# Fitting a minibinder to an Lrp/AsnC family regulator

A phenylalanine sits in a loop near the end of our target, an Lrp/AsnC family transcriptional regulator from Actinomycetes. Side chains from a 77-residue minibinder gather around its ring.

Target sequence: MAGLDETDLRILAELRADGRLSMRALAERVHVSRAGCYSRVERLHRDGVITGYTAVTDPRKVGKGLAAYVYLKVRQNSWRAVRAALNHIDEIEHGALVSGENDLIIFVRTADADSLRDLVFERLQTMDDVVSTQTVLVFDEL

Starting binder: GPAVVVEIDADDGDPERLFVFTVSWDPEPDPAVIRRYVAEAFAVNEVFARGSTVVEIVETDDRTVIVYRRDDAARRR

Folding the sequences together gives this model.
Amino acid sequence: MAGLDETDLRILAELRADGRLSMRALAERVHVSRAGCYSRVERLHRDGVITGYTAVTDPRKVGKGLAAYVYLKVRQNSWRAVRAALNHIDEIEHGALVSGENDLIIFVRTADADSLRDLVFERLQTMDDVVSTQTVLVFDEL
Amino acid sequence: GPAVVVEIDADDGDPERLFVFTVSWDPEPDPAVIRRYVAEAFAVNEVFARGSTVVEIVETDDRTVIVYRRDDAARRR
């Protein structure tokens, strides 16, 4: 693995905190020239260290005020097919393959309990390769 | 662990079409917070249980389990 130096790590930390920093502001914060900063950021993109940027939103203000984790058990050797199907579900914020009694965990945000029920009973449970689901409500987020 | 844990289990292979609502809580935490979370859990469960029949209720000092039989798959059309 190509070694990231101290300046690279500081650049990454600054961009993680504010991905909209101008190159000038970033260079000032990490104490390098603008040209040096640009060159490092370009390399971090080219090498796939930076894979993208995203907006962080208030879920309540975008109509997604109810959160839950959903654990899924899937049929043997079907996780790739289930993963592909899950990519079409906007309510899923992230997911992972996990060890233990379940095969997948997803974190979902829905508008309300009706939407959550529909997602679980009508969309997830009806997938051919999904054997069972377990939904755990999120009361507060840290 | 967490003061209130809510689980709404569903098993698509279950011939009786059951789902299970479980809420459990630590009796030592702040009672007002626990009451609020438990109330929220039951409110969500009321939506999930719409059209279902209660099969069994088990209650202990720190846990409630309700087993429901879901409506026929006709509502999935």

That residue is Phe139. Beside it, the binder's first strand pairs with the target strand spanning Val131 to Leu137, while its first helix reaches a target helix carrying Arg117 and Phe121.

All structures and binding changes here are computer predictions, not measurements. Each round edits the best design so far, called the incumbent.

## Round 1: Y37A

Q: Does Y37A make a better, worse or equivalent binder?

A: A worse one, by prediction. In the binder's first helix, Tyr37 rests against target Phe139 and hydrogen-bonds to Asp140. Alanine hardly reaches the ring, and binder Arg36 also loses its salt bridge to Asp140. Either the packing or the polar contacts could matter.

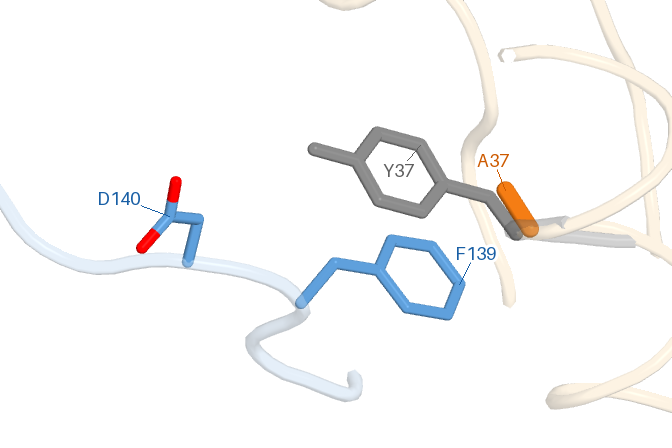
Y37A near target Phe139 and Asp140, with the old side chain gray, the new one orange and target residues blue. The close-ups each come from a single predicted structure, whose polar contacts are dashed; the text counts only contacts that most of the models share.

## Round 2: E40L

Q: True or false: E40L binds less tightly than the incumbent.

A: False; predicted binding is roughly equal, so the incumbent stays. Glutamate and leucine both lean on target Phe139 from the first helix, suggesting that a greasier side chain adds little here.

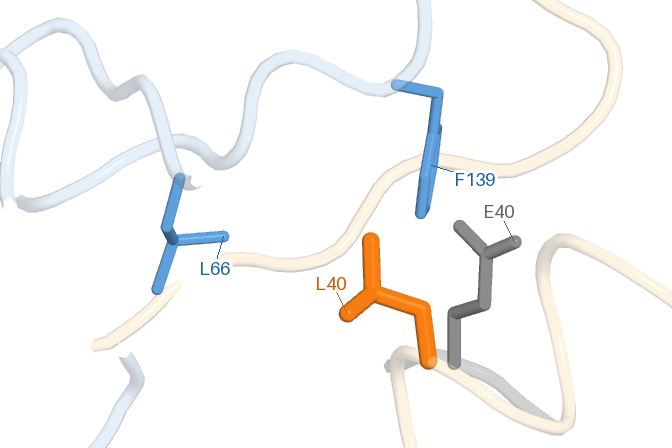
E40L beside target Leu66 and Phe139.

## Round 3: V6A+E7T+Y37M

Q: Is the binder improved by V6A+E7T+Y37M?

A: It appears so in the model, and all three edits carry forward. On the first strand, Ala6 keeps valine's packing partners and adds a backbone hydrogen bond to target Leu137. Thr7 gives up a hydrogen bond to target Gln134 but gains contact with Val136.

In the helix, Met37 covers target Phe139 without bonding to Asp140, suggesting that round 1 suffered mainly from lost packing. No single edit can claim the improvement.

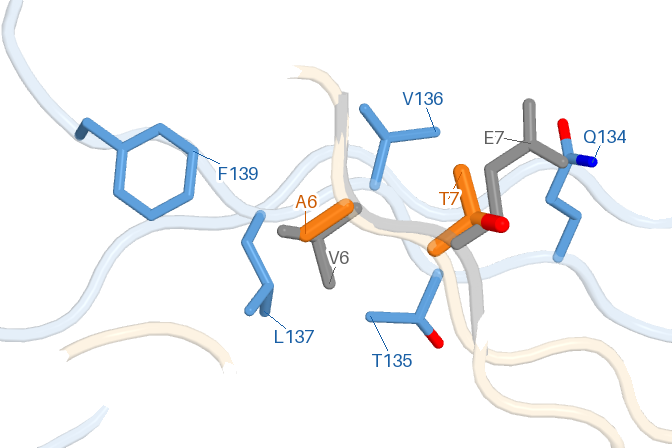
V6A and E7T along target Gln134 to Leu137 and Phe139.

## Round 4: A41L

Q: Evaluate A41L: better, worse or equivalent?

A: Far worse, by prediction. Binder Ala41 tucks against target Phe139 from the first helix, whereas leucine meets Leu137 instead. The space beside the ring probably fits only a small side chain.

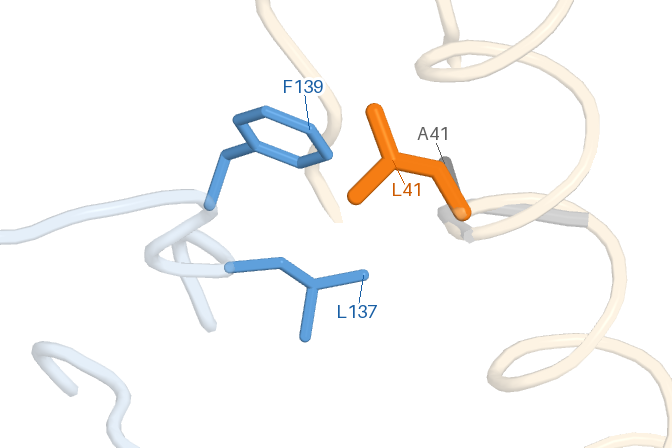
A41L with target Leu137 and Phe139.

## Round 5: F48L

Q: True or false: F48L weakens binding.

A: True, predicted binding is weaker. Binder Phe48, on the first helix, lies against target Leu116, Arg117, Val120 and Phe121. Leucine retains only Arg117 and Phe121, so it seems too small to fill this largely hydrophobic patch.

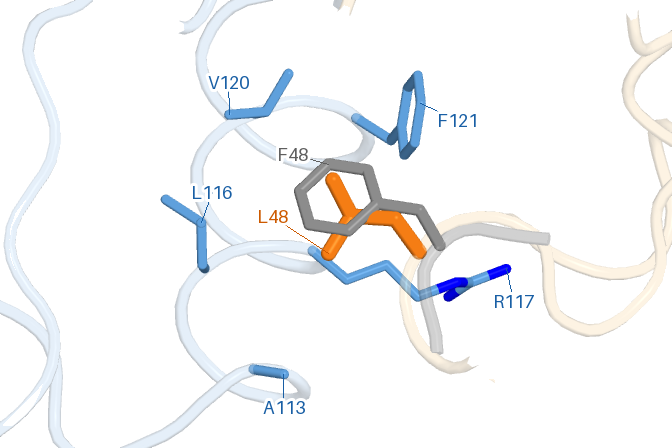
F48L facing target Leu116, Arg117, Val120 and Phe121.

## Round 6: E40T+A41L+R75A

Q: Does E40T+A41L+R75A improve the binder?

A: It appears not; computed binding worsens sharply. Binder Thr40 still touches target Phe139, but Leu41 finds no stable partner, and loop position 75 has none before or after. A41L is the likely cause, given its effect alone.

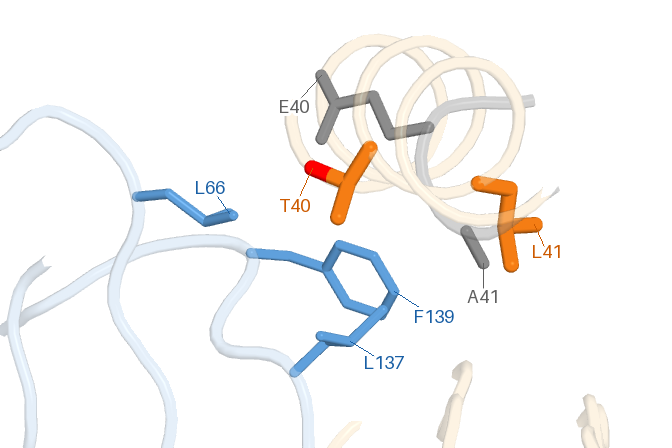
E40T and A41L near target Leu66, Leu137 and Phe139.

## Round 7: D9L+V44E+F48Y

Q: Is D9L+V44E+F48Y better, worse or equivalent?

A: Far worse in the prediction, which cannot place the binder reliably. In the incumbent, Asp9 hydrogen-bonds to target Gln134, while Val44 and Phe48 meet hydrophobic surface. Burying a new charge and a hydroxyl there could be costly, but the edits cannot be separated.

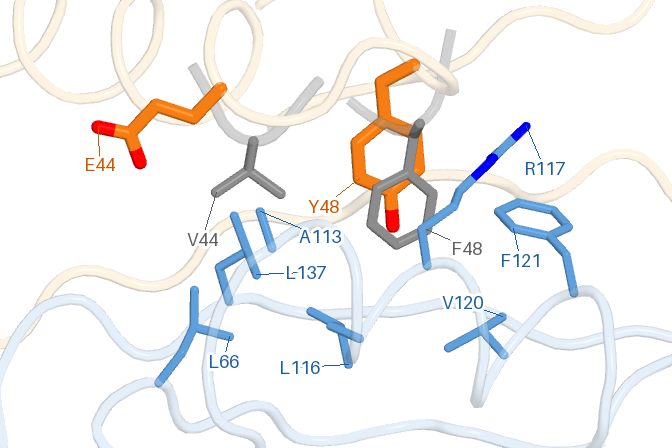
F48Y and V44E with target Ala113, Leu116, Phe121 and Leu137.

## Round 8: D12A

Q: True or false: D12A binds less tightly than the incumbent.

A: False; it is predicted to bind more tightly and becomes the incumbent. This binder loop residue keeps its backbone hydrogen bond to target Val131 and now nestles against both Val131 and Gln125. The backbones of binder Ala10 and Ala12 also gain hydrogen bonds to Gln125. A small, uncharged side chain plausibly lets the loop settle closer.

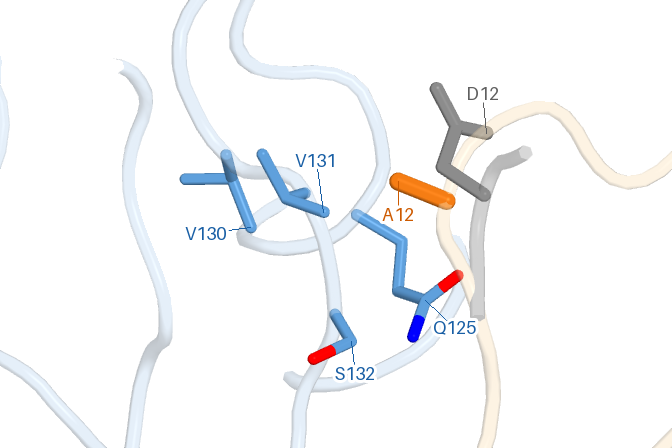
D12A beside target Gln125, Val130, Val131 and Ser132.

## Round 9: T7Y+A12W+R50K

Q: Is the binder improved by T7Y+A12W+R50K?

A: It appears not; modelled binding worsens. Binder Tyr7 keeps threonine's partners, and Lys50 preserves a loop salt bridge to target Asp114. Trp12 reaches target Phe121 but loses the backbone bonds to Gln125 and Val131, making its bulk the leading suspect.

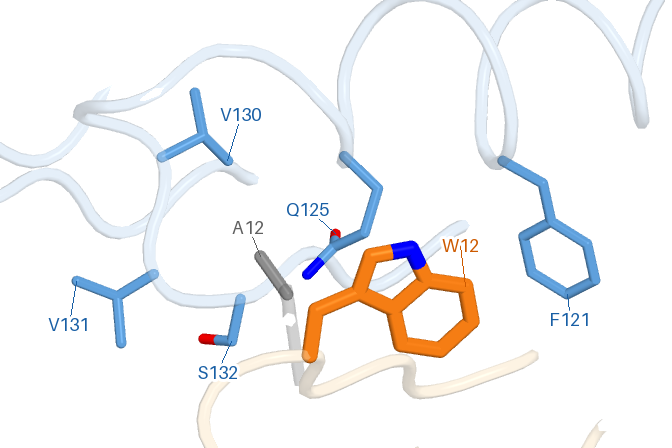
A12W near target Phe121, Gln125 and Val131.

## Round 10: D9T+G13D+I34V

Q: Evaluate D9T+G13D+I34V: better, worse or equivalent?

A: Equivalent by prediction, so none is kept. Binder Thr9 maintains the hydrogen bond to target Gln134, and helix position 34 stays out of contact. Asp13, in a binder loop, gains a salt bridge to target Arg75 with no evident net benefit.

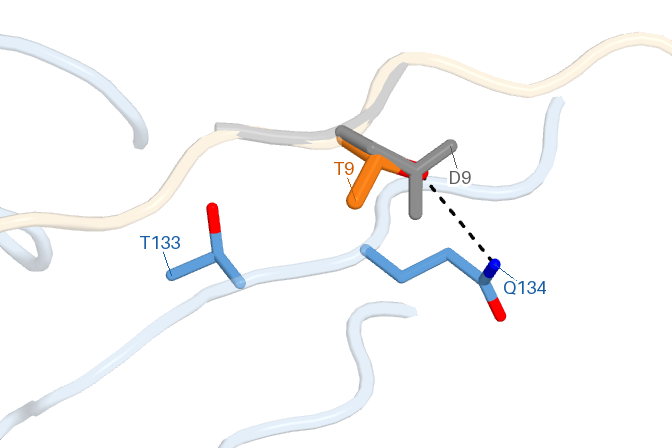
D9T beside target Thr133 and Gln134.

## Round 11: I8R+M37Y+E40Q

Q: True or false: I8R+M37Y+E40Q loosens binding.

A: True, and the predicted loss is large. The binder shifts, losing the backbone bonds from its positions 8 and 6 to target Thr135 and Leu137. Binder Tyr37 and Gln40 still meet target Phe139, so suspicion falls on the long, charged arginine in the pairing strand.

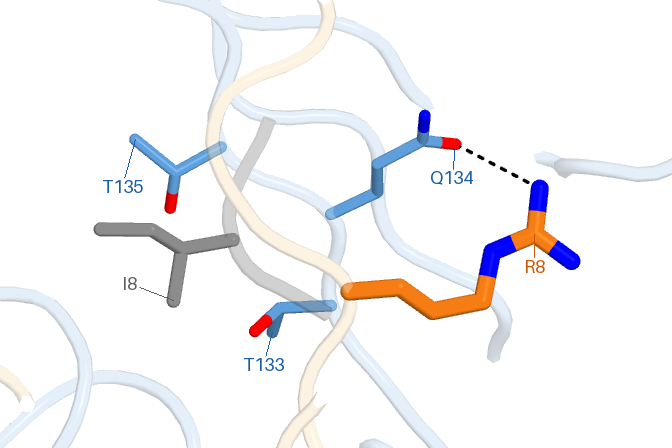
I8R with target Thr133, Gln134 and Thr135.

## Round 12: I8S

Q: Does I8S improve the binder?

A: It appears not; predicted binding weakens. Serine keeps the backbone bond to target Thr135, but binder Ala6 loses touch with Phe139 and Ala12 loses its bond to Gln125. Isoleucine's branched side chain favors strands and may hold this one in shape.

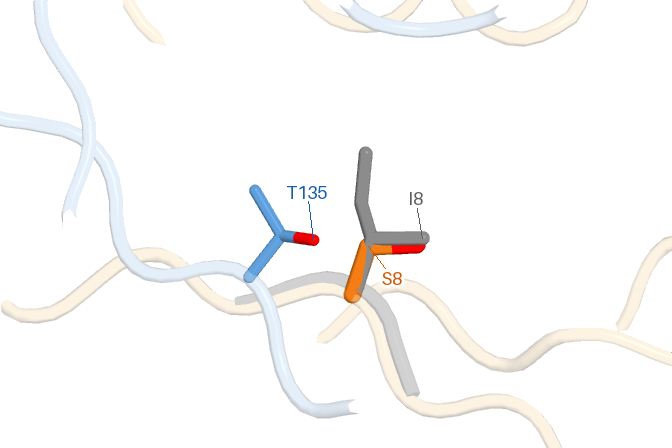
I8S opposite target Thr135.

## Round 13: A10S+F19A+E40A

Q: Is A10S+F19A+E40A better, worse or equivalent?

A: Equivalent in the model, and the incumbent stays. Ser10 on the first strand adds a hydrogen bond to target Gln125 as binder Ala12 loses its own. Ala19, on the second strand, only grazes target Phe121, and Ala40 only grazes Phe139. The trimmed contacts seem dispensable, unless serine compensates.

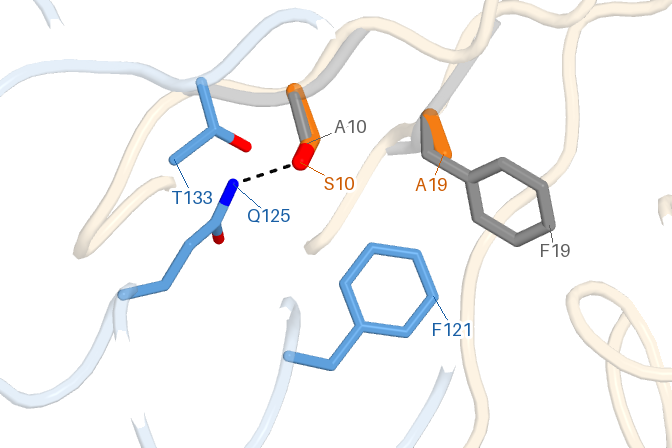
A10S and F19A near target Phe121, Gln125 and Thr133.

## Round 14: D11G+F19Q+V44L

Q: True or false: D11G+F19Q+V44L binds less tightly.

A: True, far less tightly by prediction. Binder Asp11 brushes the target strand in the incumbent, while Phe19 meets target Phe121 and Val44 meets Leu137. The variant shifts, and none of the replacements holds a contact. Glycine may loosen the strand, or leucine may crowd the interface, but neither is tested alone.

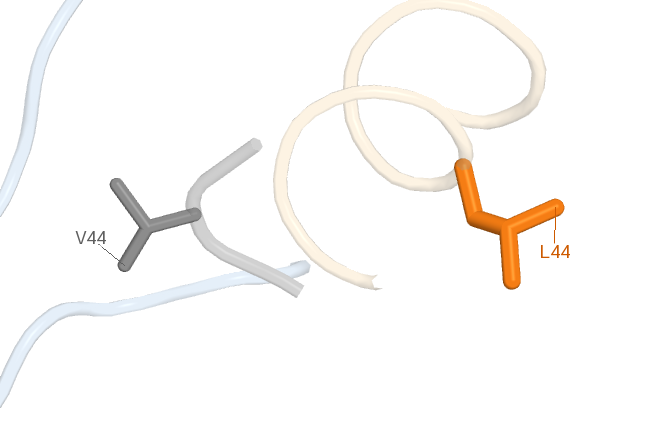
V44L, with the old binder laid onto the new pose.

## Round 15: G1R+D26N+M37W

Q: Is the binder improved by G1R+D26N+M37W?

A: It appears not; predicted binding hardly changes, and the edits are dropped. Binder loop positions 1 and 26 make no lasting contact. Trp37 covers target Phe139 as methionine does, suggesting that various large side chains serve here.

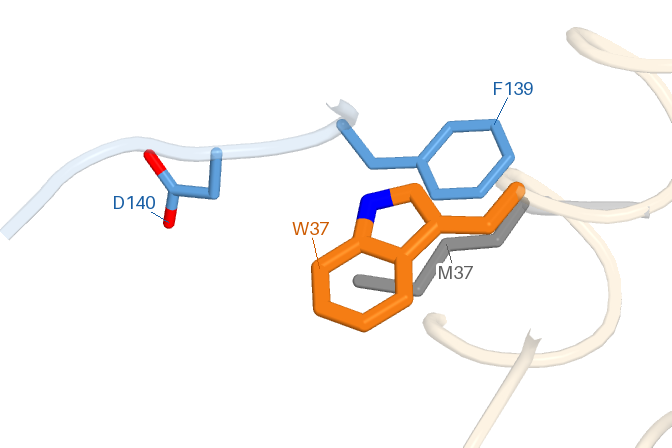
M37W beside target Phe139 and Asp140.

## Round 16: D9P+A12L+V47F

Q: Evaluate D9P+A12L+V47F: better, worse or equivalent?

A: Far worse by prediction, with no trustworthy binding arrangement to inspect. Proline could distort the pairing strand, and leucine could crowd the loop near target Gln125. Phenylalanine may not fit where the binder helix's Val47 meets target Ala113 and Asp114.

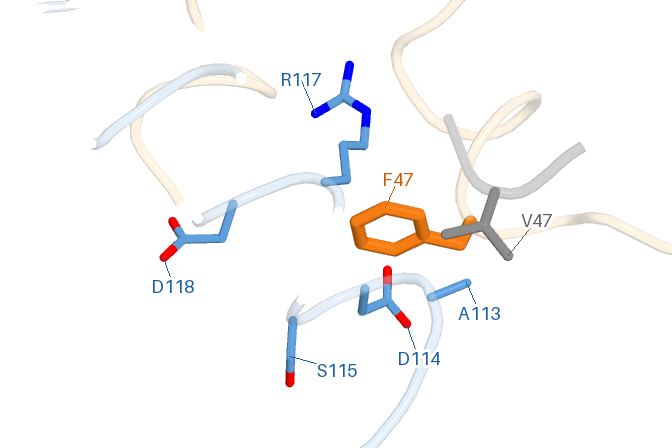
V47F laid onto the earlier design's pose, near target Ala113, Asp114 and Arg117.

## Round 17: A10S

Q: True or false: A10S alone weakens binding.

A: False; computed binding is roughly equal, and the incumbent stays. Binder Ser10 keeps the backbone bond to target Thr133. As in round 13, it gains a side-chain bond to Gln125 while Ala12 loses one, apparently an even trade.

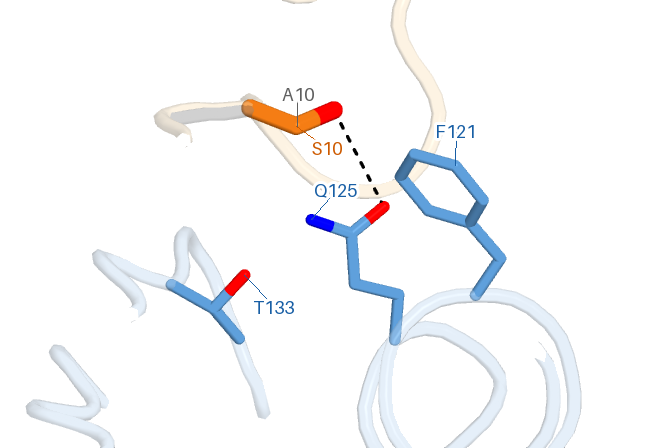
A10S with target Phe121, Gln125 and Thr133.

## Round 18: I8S+A41K+R70K

Q: Does I8S+A41K+R70K improve the binder?

A: It appears not; predicted binding is far worse, and the binder's placement is uncertain. I8S already hurts alone, and lysine probably overfills Ala41's space beside target Phe139. Binder Arg70, on the fourth strand, touches target Phe121 in the incumbent, but its edit's share is unknown.

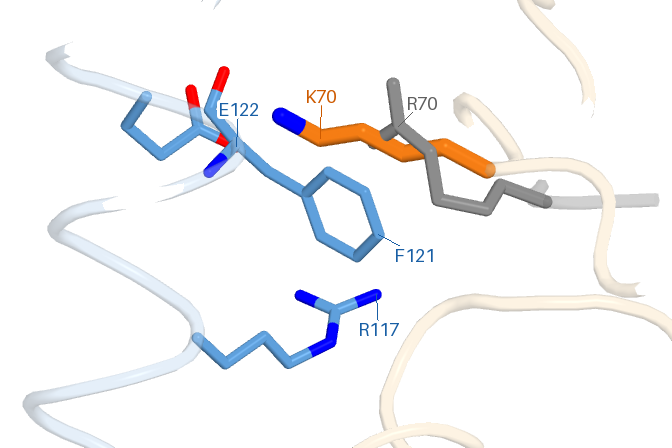
R70K laid onto the earlier design's pose, near target Arg117, Phe121 and Glu122.

## What this target wants

The best design comes from round 8 and carries V6A+E7T+D12A+Y37M. It is predicted to bind far better than the start, with a confidently modelled interface.

Final binder: GPAVVATIDADAGDPERLFVFTVSWDPEPDPAVIRRMVAEAFAVNEVFARGSTVVEIVETDDRTVIVYRRDDAARRR

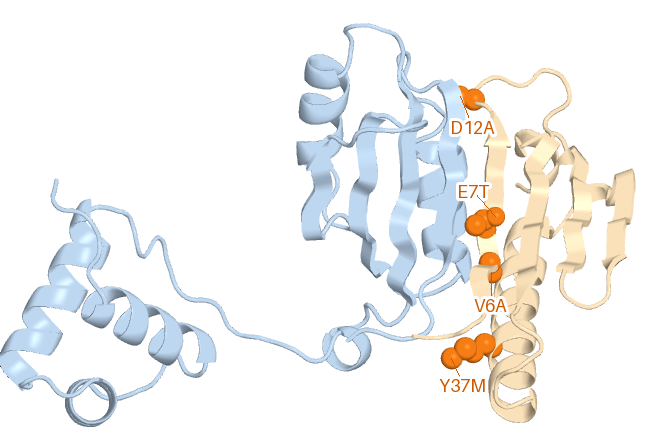
The final complex, with the target pale blue, the binder pale orange and side chains that differ from the start as orange spheres.

The predictions favor backbone pairing from binder positions 6, 8, 10 and 12 to target Leu137, Thr135, Thr133 and Val131. They prefer isoleucine at 8 and alanine at 12, and accept small residues at 6 and 10.

On the binder helix, they favor a large side chain at 37 and a tiny one at 41 around target Phe139, plus phenylalanine at 48 against the target helix. Binder position 40 is tolerant. Valines at 44 and 47 look worth keeping, though they are only changed alongside other edits.

The modelled results argue against bulk at 41, shrinking 37 to alanine or 48 to leucine, polar residues at 8, and probably large ones at 12. Overall, they favor an intact strand pairing and a close hydrophobic fit over extra side-chain hydrogen bonds or salt bridges.